Client: The target is human probable inactive ribonuclease-like protein 12.

Target sequence: EAVMSTLEHLHVDYPQNDVPVPARYCNHMIIQRVIREPDHTCKKEHVFIHERPRKINGICISPKKVACQNLSAIFCFQSETKFKMTVCQLIEGTRYPACRYHYSPTEGFVLVTCDDLRPDSFLGYVK

Starting minibinder: PDYIYIPIPLPDDAFVVIEYDIRNRRLTVYFIDFDIPEDSPEGRRALRRGRRIARRLIRRLEQ

In silico complex, binder last:
């Protein structure tokens, strides 16, 4: 897979980046991946998934549950197992790169849209 | 707004972030360190280096 998808660039960090101060993981990754709203304000929440691409791609092949809102998406899929992830929630700042986040490692089921059996967009997670 | 952002990681979990406003051709450079203020000697040196890098990259993008 020579081309990284938008979902992989924005949401996938595997193996998890080893930042010097773990509590600053979100601050580091939000800056590094240029995570912001289209108007360059800080996103309120962003999720990084710590699973290998093969496991993420598997969401589209073997859906456990389909909860779909038609937003021009062809397929709407939930992972069959919980995925390791980090939830980053905004605590300070208004504009990129001055955004500061709370670091919350967690596990949850990942919801994505799929295009041609490949994950296309991250929709959220369920604990 | 049509901005290009280029984060450049530095030692000790710091960044120089280059912001280029394509429409107005204006460059802004940020120094981000979670412990060290931008107006420190270390921050000023990082900003000078970041500006040099930014000018080189912008020349390539506009060609």
């Amino acid at each position: 897979e020579a081309v990284m998808s938008t979902l992989e660039h924005l949401h996938v960090d595997y193996p998890q980046n080893d930042v010097p101060v773990p509590a600053r993981y979100c601050n580091h990754m939000i800056i590094q991946r240029v995570i912001r709203e289209p108007d360059h304000t800080c996103k309120k929440e962003h999720v990084f998934i710590h699973e290998r691409p093969r496991k993420i791609n598997g969401i589209c092949i073997s859906p456990k549950k389909v909860a779909c809102q038609n937003l021009s998406a062809i397929f709407c899929f939930q992972s069959e197992t919980k995925f390791k992830m980090t939830v980053c929630q905004l605590i300070e700042g208004t504009r990129y790169p001055a955004c500061r986040y709370h670091y919350s490692p967690t596990e949850g089921f990942v919801l994505v849209t799929c295009d041609d059996l490949r994950p296309d967009s991250f929709l959220g997670y369920v604990k | 707004p049509d901005y290009i952002y280029i984060p450049i990681p530095l030692p000790d979990d710091a960044f120089v972030v280059i912001e280029y406003d394509i429409r107005n051709r204006r460059l802004t450079v940020y120094f981000i360190d979670f412990d060290i203020p931008e107006d420190s000697p270390e921050g000023r040196r990082a900003l000078r280096r970041g500006r040099r890098i930014a000018r080189r990259l912008i020349r390539r993008l506009e060609q």

Consultant: Every structure and binding outcome here is a computational prediction, not an assay result.

Client: Do p.Val17Tyr, p.Phe34Ala and p.Pro41Arg together improve the binder's affinity?

Consultant: No, predicted affinity drops sharply. In the starting design, our baseline, Val17 rests against target Tyr96 and Pro97, Phe34 lies across target Arg24, Asn27, Ile31 and Arg100, and Pro41 has no stable contact. The variant has no reliable placement, so crowding by tyrosine and loss of the phenyl ring are only possible causes.

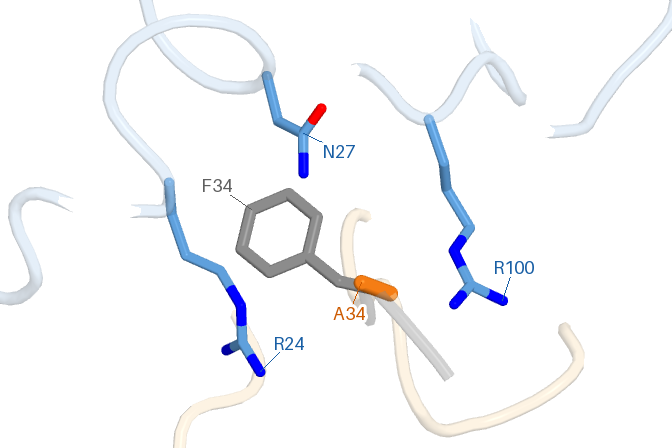
The p.Phe34Ala site with target Arg24, Asn27 and Arg100, old binder overlaid on the new pose (old side chain gray, new orange, target blue). Only one of the repeated predictions is pictured each time, with dashes for its possible hydrogen bonds; some don't hold up in repeat predictions, and the text doesn't count them.

Client: Characterise the effect of p.Tyr5Leu, p.Ile32Leu and p.Phe34Gly.

Consultant: Very unfavourable: predicted binding suffers, leaving no trustworthy pose. Baseline Tyr5 meets target Val34, His40 and Tyr96, while binder Ile32 meets target Ile31 and Pro97. Removing two aromatic rings while reshaping Ile32 probably sacrifices too much packing.

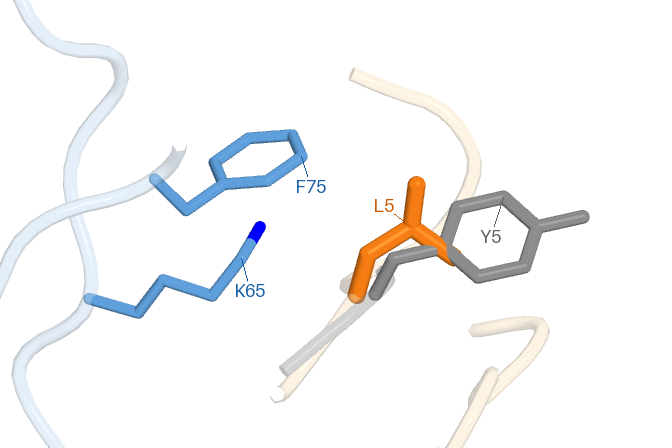
The p.Tyr5Leu site, old binder overlaid on the new pose, with target Lys65 and Phe75.

Client: Do p.Phe31Tyr, p.Asp35Arg and p.Pro41Arg leave binding intact?

Consultant: Yes, predicted binding is essentially untouched, and the baseline stays. Binder Asp35's salt bridge to target Arg24 gives way to neighbouring positive charges, and binder Phe34 loses that arginine too. Neither other position contacts the target steadily. The bridge therefore seems dispensable.

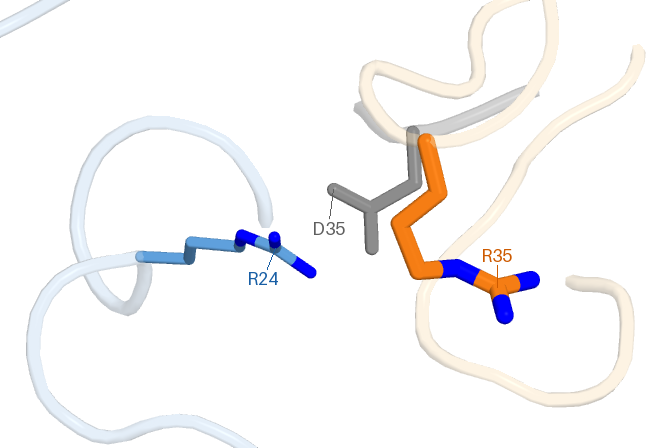
The p.Asp35Arg site with target Arg24.

Client: Is affinity improved by p.Tyr5Ile, p.Asp13His and p.Asp35Ser?

Consultant: No, modelled affinity drops. Binder Ile5 keeps target Val34 and Tyr96 but misses His40, perhaps lacking tyrosine's reach. Binder His13 preserves the hydrogen bond to target His28, while Ser35 gives up its salt bridge. New polar contacts form elsewhere, but binder Val17 and Phe34 lose some packing.

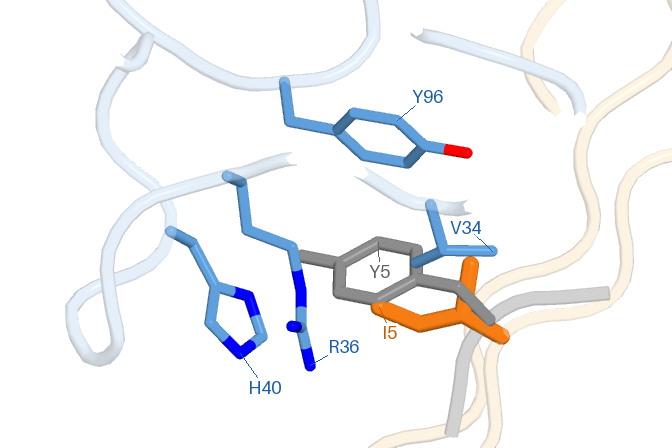
The p.Tyr5Ile site with target Val34, Arg36, His40 and Tyr96.

Client: How do p.Asp13Gly, p.Tyr30Val, p.Ile32Ala and p.Phe34Ala affect binding?

Consultant: Unfavourably: computed binding suffers. Binder Val30 retains tyrosine's contact with target Pro97, but Gly13 and Ala34 only graze the target, and Ala32 trades packing for a backbone hydrogen bond to target Arg100. The binder shifts, taking its Tyr3 and Tyr5 off target His40. The larger side chains probably help hold it in place.

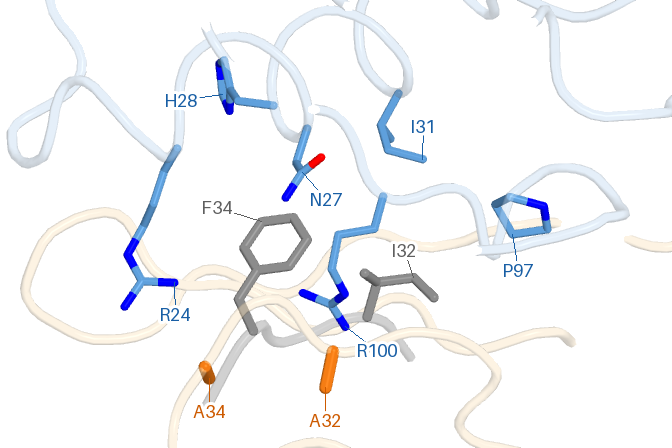
The p.Phe34Ala and p.Ile32Ala sites with target Arg24, Asn27, His28, Ile31, Pro97 and Arg100.

Client: Does binding survive p.Val17Tyr, p.Tyr30Pro, p.Ile32Val and p.Phe34Ala?

Consultant: No, predicted binding is severely impaired, without a dependable pose. The binder residues covering target Pro97 all change, and proline, lacking a backbone NH, may disrupt the binder's third strand.

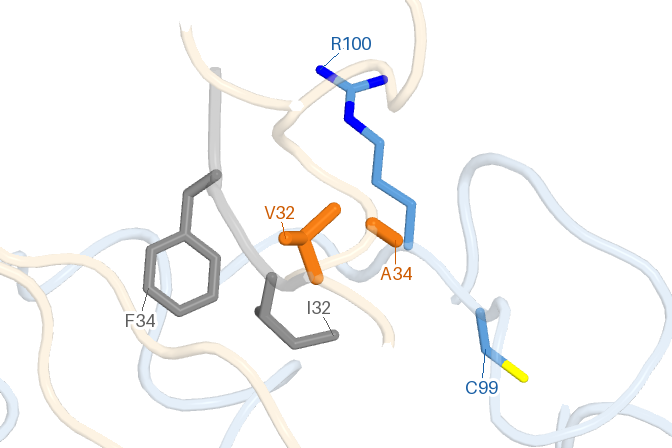
The p.Phe34Ala and p.Ile32Val sites, old binder overlaid on the new pose, with target Cys99 and Arg100.

Client: Do p.Pro1Gln, p.Ile4Val and p.Val17Arg raise affinity?

Consultant: No, expected affinity falls steeply, and placement is uncertain. Baseline Pro1 only brushes target His40, and binder Ile4 has no lasting contact. Suspicion falls on Arg17, long and charged where valine fits against target Tyr96 and Pro97, though its effect is not isolated.

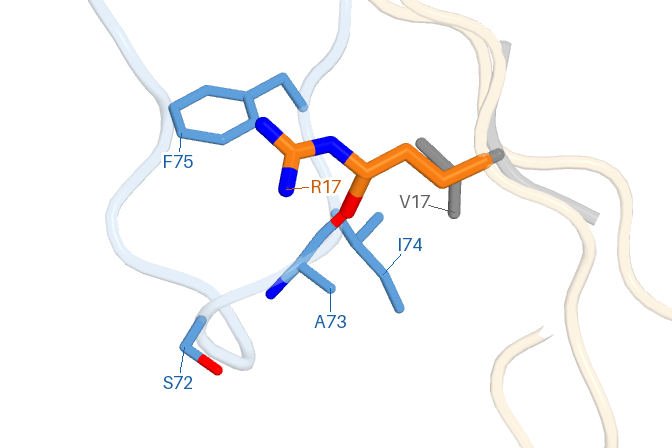
The p.Val17Arg site, old binder overlaid on the new pose, with target Ser72, Ala73, Ile74 and Phe75.

Client: Characterise p.Val17Tyr, p.Tyr30Arg, p.Phe34Ala and p.Gly43Ala.

Consultant: Strongly unfavourable: modelled binding suffers, with no settled pose. Binder Gly43 has no steady contact, so the likelier causes are disturbed nonpolar packing around target Pro97 and the loss of binder Phe34's ring.

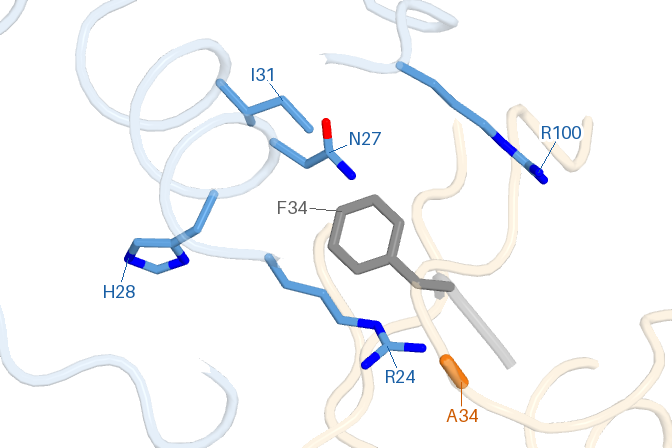
The p.Phe34Ala site with target Arg24, Asn27, His28, Ile31 and Arg100.

Client: Do p.Tyr30Trp, p.Phe34Pro and p.Ile58Val leave binding intact?

Consultant: Yes, and predicted binding improves, making this the baseline. Binder Trp30 stays on target Pro97, Pro34 keeps only target Arg24, and Val58 has no steady contact. Binder Asp13 leaves target Pro20 and His28 for a salt bridge with Arg24. Tryptophan's broad ring may cover the target proline better, and Pro34 may stiffen the binder's loop, but their effects cannot be separated.

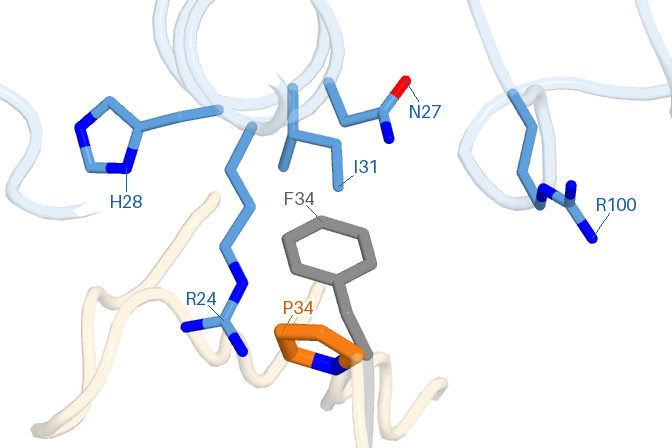
The p.Phe34Pro site with target Arg24, Asn27, His28, Ile31 and Arg100.

Client: Does affinity rise with p.Asp2Glu, p.Pro7Tyr, p.Trp30Val and p.Pro34Ala?

Consultant: No, computed affinity drops greatly, and no reliable pose emerges. Baseline Pro7 nestles against target Ile31, Gln32 and Val34, where tyrosine may not fit. Trimming binder Trp30 and Pro34 could also weaken packing on target Pro97 and Arg24.

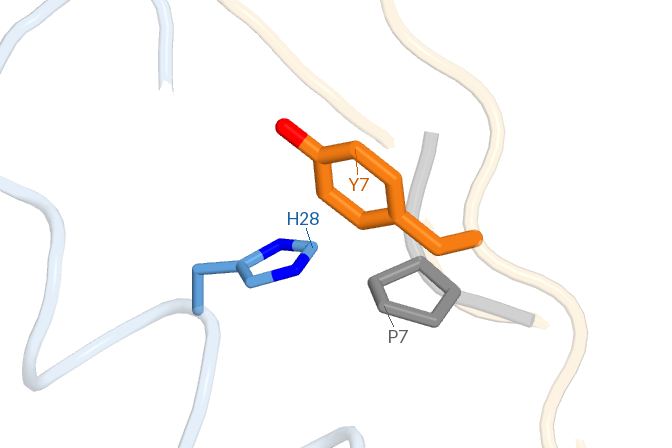
The p.Pro7Tyr site, old binder overlaid on the new pose, with target His28.

Client: What is the effect of p.Ile4Val, p.Val17Tyr, p.Trp30Ala and p.Gly50Ala?

Consultant: Very unfavourable: predicted binding suffers, and the pose is unresolved. Of these binder residues, only Val17 and Trp30 steadily touch the target, both at Pro97. Enlarging one apparently cannot make up for shrinking the other.

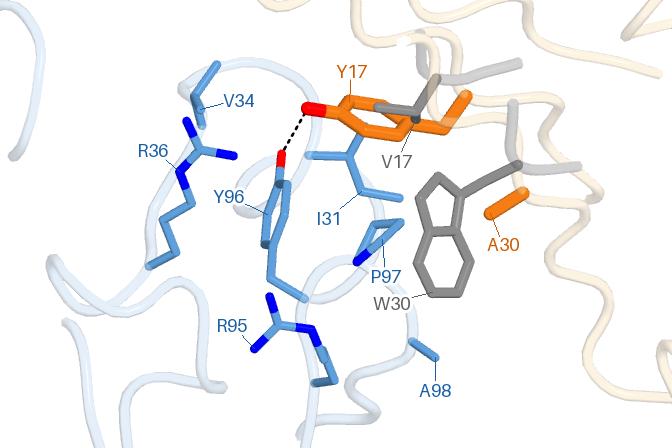
The p.Val17Tyr and p.Trp30Ala sites with target Ile31, Val34, Arg36, Arg95, Tyr96, Pro97 and Ala98.

Client: Is binding preserved with p.Val17Tyr, p.Trp30Gln, p.Asp33His and p.Ile36Gln?

Consultant: No, modelled binding is badly impaired, without a credible pose. Binder Asp33 and Ile36 lack stable contacts, pointing again to the pair on target Pro97. Every Tyr17 variant so far fares much worse, though always alongside other substitutions.

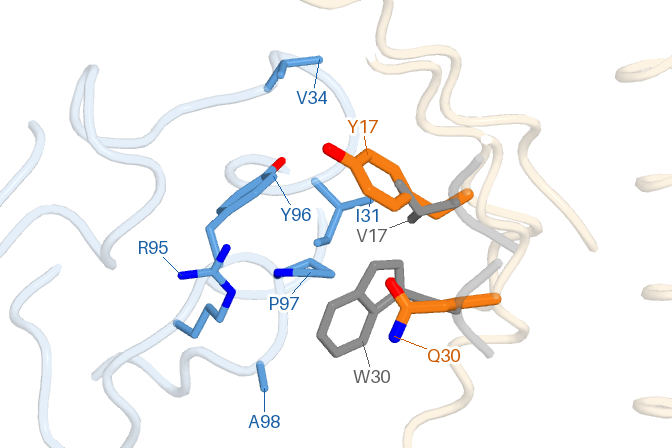
The p.Val17Tyr and p.Trp30Gln sites with target Ile31, Val34, Arg95, Tyr96, Pro97 and Ala98.

Client: Do p.Ile4Val, p.Ile36Leu and p.Ala54Gly improve affinity?

Consultant: Yes, predicted affinity improves, and this becomes the baseline. None of these positions engages the target steadily, before or after. Binder Trp30 gains contact with target Ala98, but the contacts do not really explain the result.

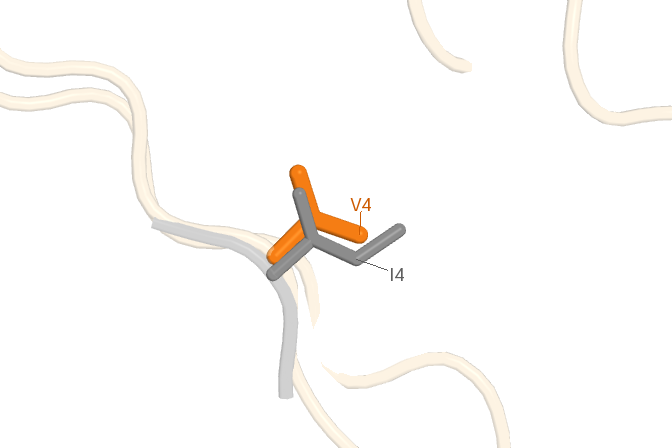
The p.Ile4Val site, with no target residue close enough to draw.

Client: Characterise p.Tyr5His, p.Asp12Glu and p.Pro34Glu.

Consultant: Unfavourable: computed binding suffers. Binder His5 hydrogen-bonds to target Arg36 instead of His40 and loses target Val34. Binder Glu34 adds a hydrogen bond to target Asn27, but binder positions 12 and 13 lose touch with target Arg24, and Ile32 with target Ala98. The new bonds seemingly do not repay the lost packing and salt bridge.

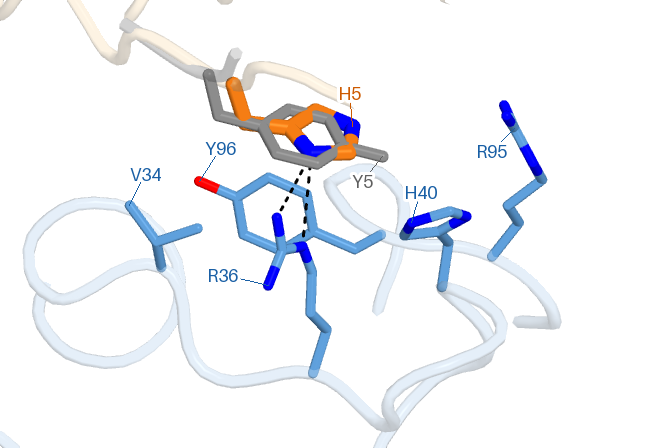
The p.Tyr5His site with target Val34, Arg36, His40, Arg95 and Tyr96.

Client: Do p.Pro1Gln, p.Ile22Leu and p.Thr28Arg leave binding intact?

Consultant: Yes, expected binding is essentially unchanged, so the baseline stands. None of the replaced residues has a steady contact. Binder Arg28 now sits near the like-charged target Arg95, while binder Trp30 swaps target Ala98 for Arg95. Any repulsion appears small or offset.

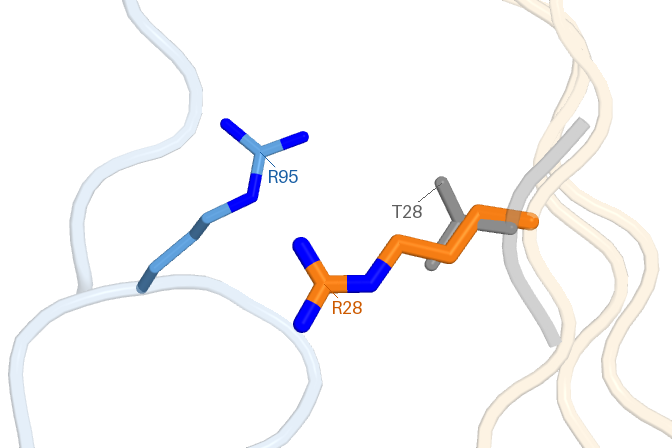
The p.Thr28Arg site with target Arg95.

Client: Is affinity improved by p.Pro1Gln, p.Ala14Gly, p.Thr28Arg and p.Glu38Ala?

Consultant: Yes, predicted affinity improves slightly, giving a new baseline. Binder Gln1 skims target His40, Arg28 again approaches target Arg95, and binder Asp13 exchanges its bridge to target Arg24 for a hydrogen bond to His28. Binder positions 14 and 38 still lack stable contacts, and the cause of the gain is unclear.

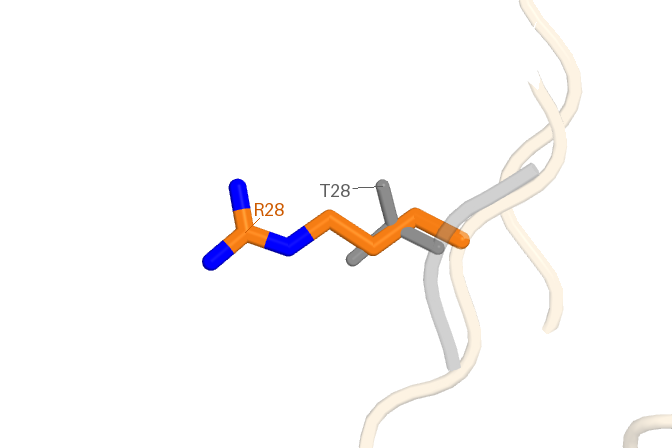
The p.Thr28Arg site, with no target residue close enough to draw.

Client: Is binding preserved with p.Pro7Glu, p.Phe15Ser and p.Pro34Ile?

Consultant: No, modelled binding is severely impaired, with no convincing pose. Baseline Pro7 and Phe15 both cover target Ile31 and Gln32, so polar replacements probably strip away nonpolar packing. Binder Ile34 may also loosen the loop beside target Arg24.

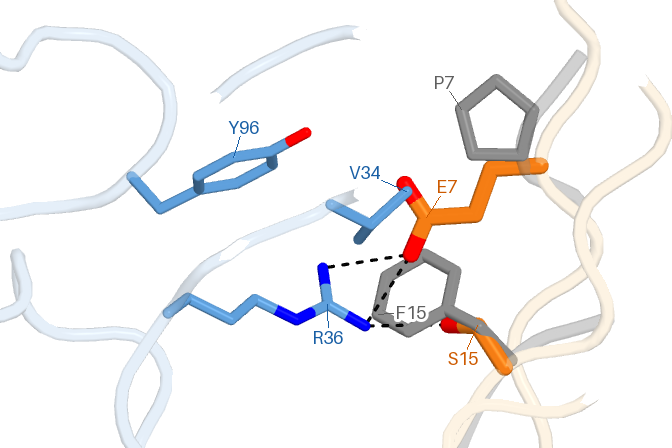
The p.Pro7Glu and p.Phe15Ser sites, old binder overlaid on the new pose, with target Val34, Arg36 and Tyr96.

Client: Which design is best overall?

Consultant: The current baseline: QDYVYIPIPLPDDGFVVIEYDIRNRRLRVWFIDPDLPADSPEGRRALRRGRRIGRRLVRRLEQ

It carries p.Pro1Gln, p.Ile4Val, p.Ala14Gly, p.Thr28Arg, p.Tyr30Trp, p.Phe34Pro, p.Ile36Leu, p.Glu38Ala, p.Ala54Gly and p.Ile58Val. Its predicted binding is far better than the starting design's, and its interface is confidently modelled.

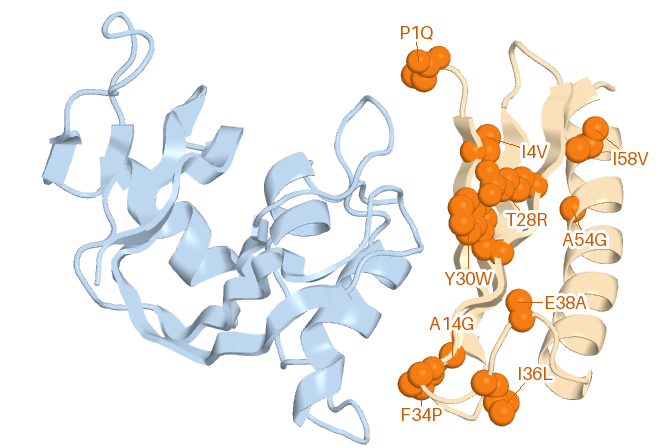
The final complex, target pale blue and binder pale orange, with side chains differing from the start as orange spheres.

Client: What does this target want from a binder?

Consultant: The predictions favour a largely nonpolar sheet face, though grouped substitutions make each preference an inference. That means tyrosine at binder position 5 to span target Val34, His40 and Tyr96, with binder Tyr3 also on His40. Over target Ile31, they favour compact Pro7, aromatic Phe15 and aliphatic Ile32. Around target Pro97, they favour small, nonpolar Val17 with a large aromatic such as Trp30, and beside target Arg24, Pro34.

Charge pairing looks more forgiving: binder Glu19 and Asp35 bridge to target Arg95 and Arg24 respectively, yet variants placing arginine near either hold up. The predictions favour avoiding bulk or charge at binder positions 7 and 17, smaller replacements at 5, 15 and 30, and alanine or glycine at 34.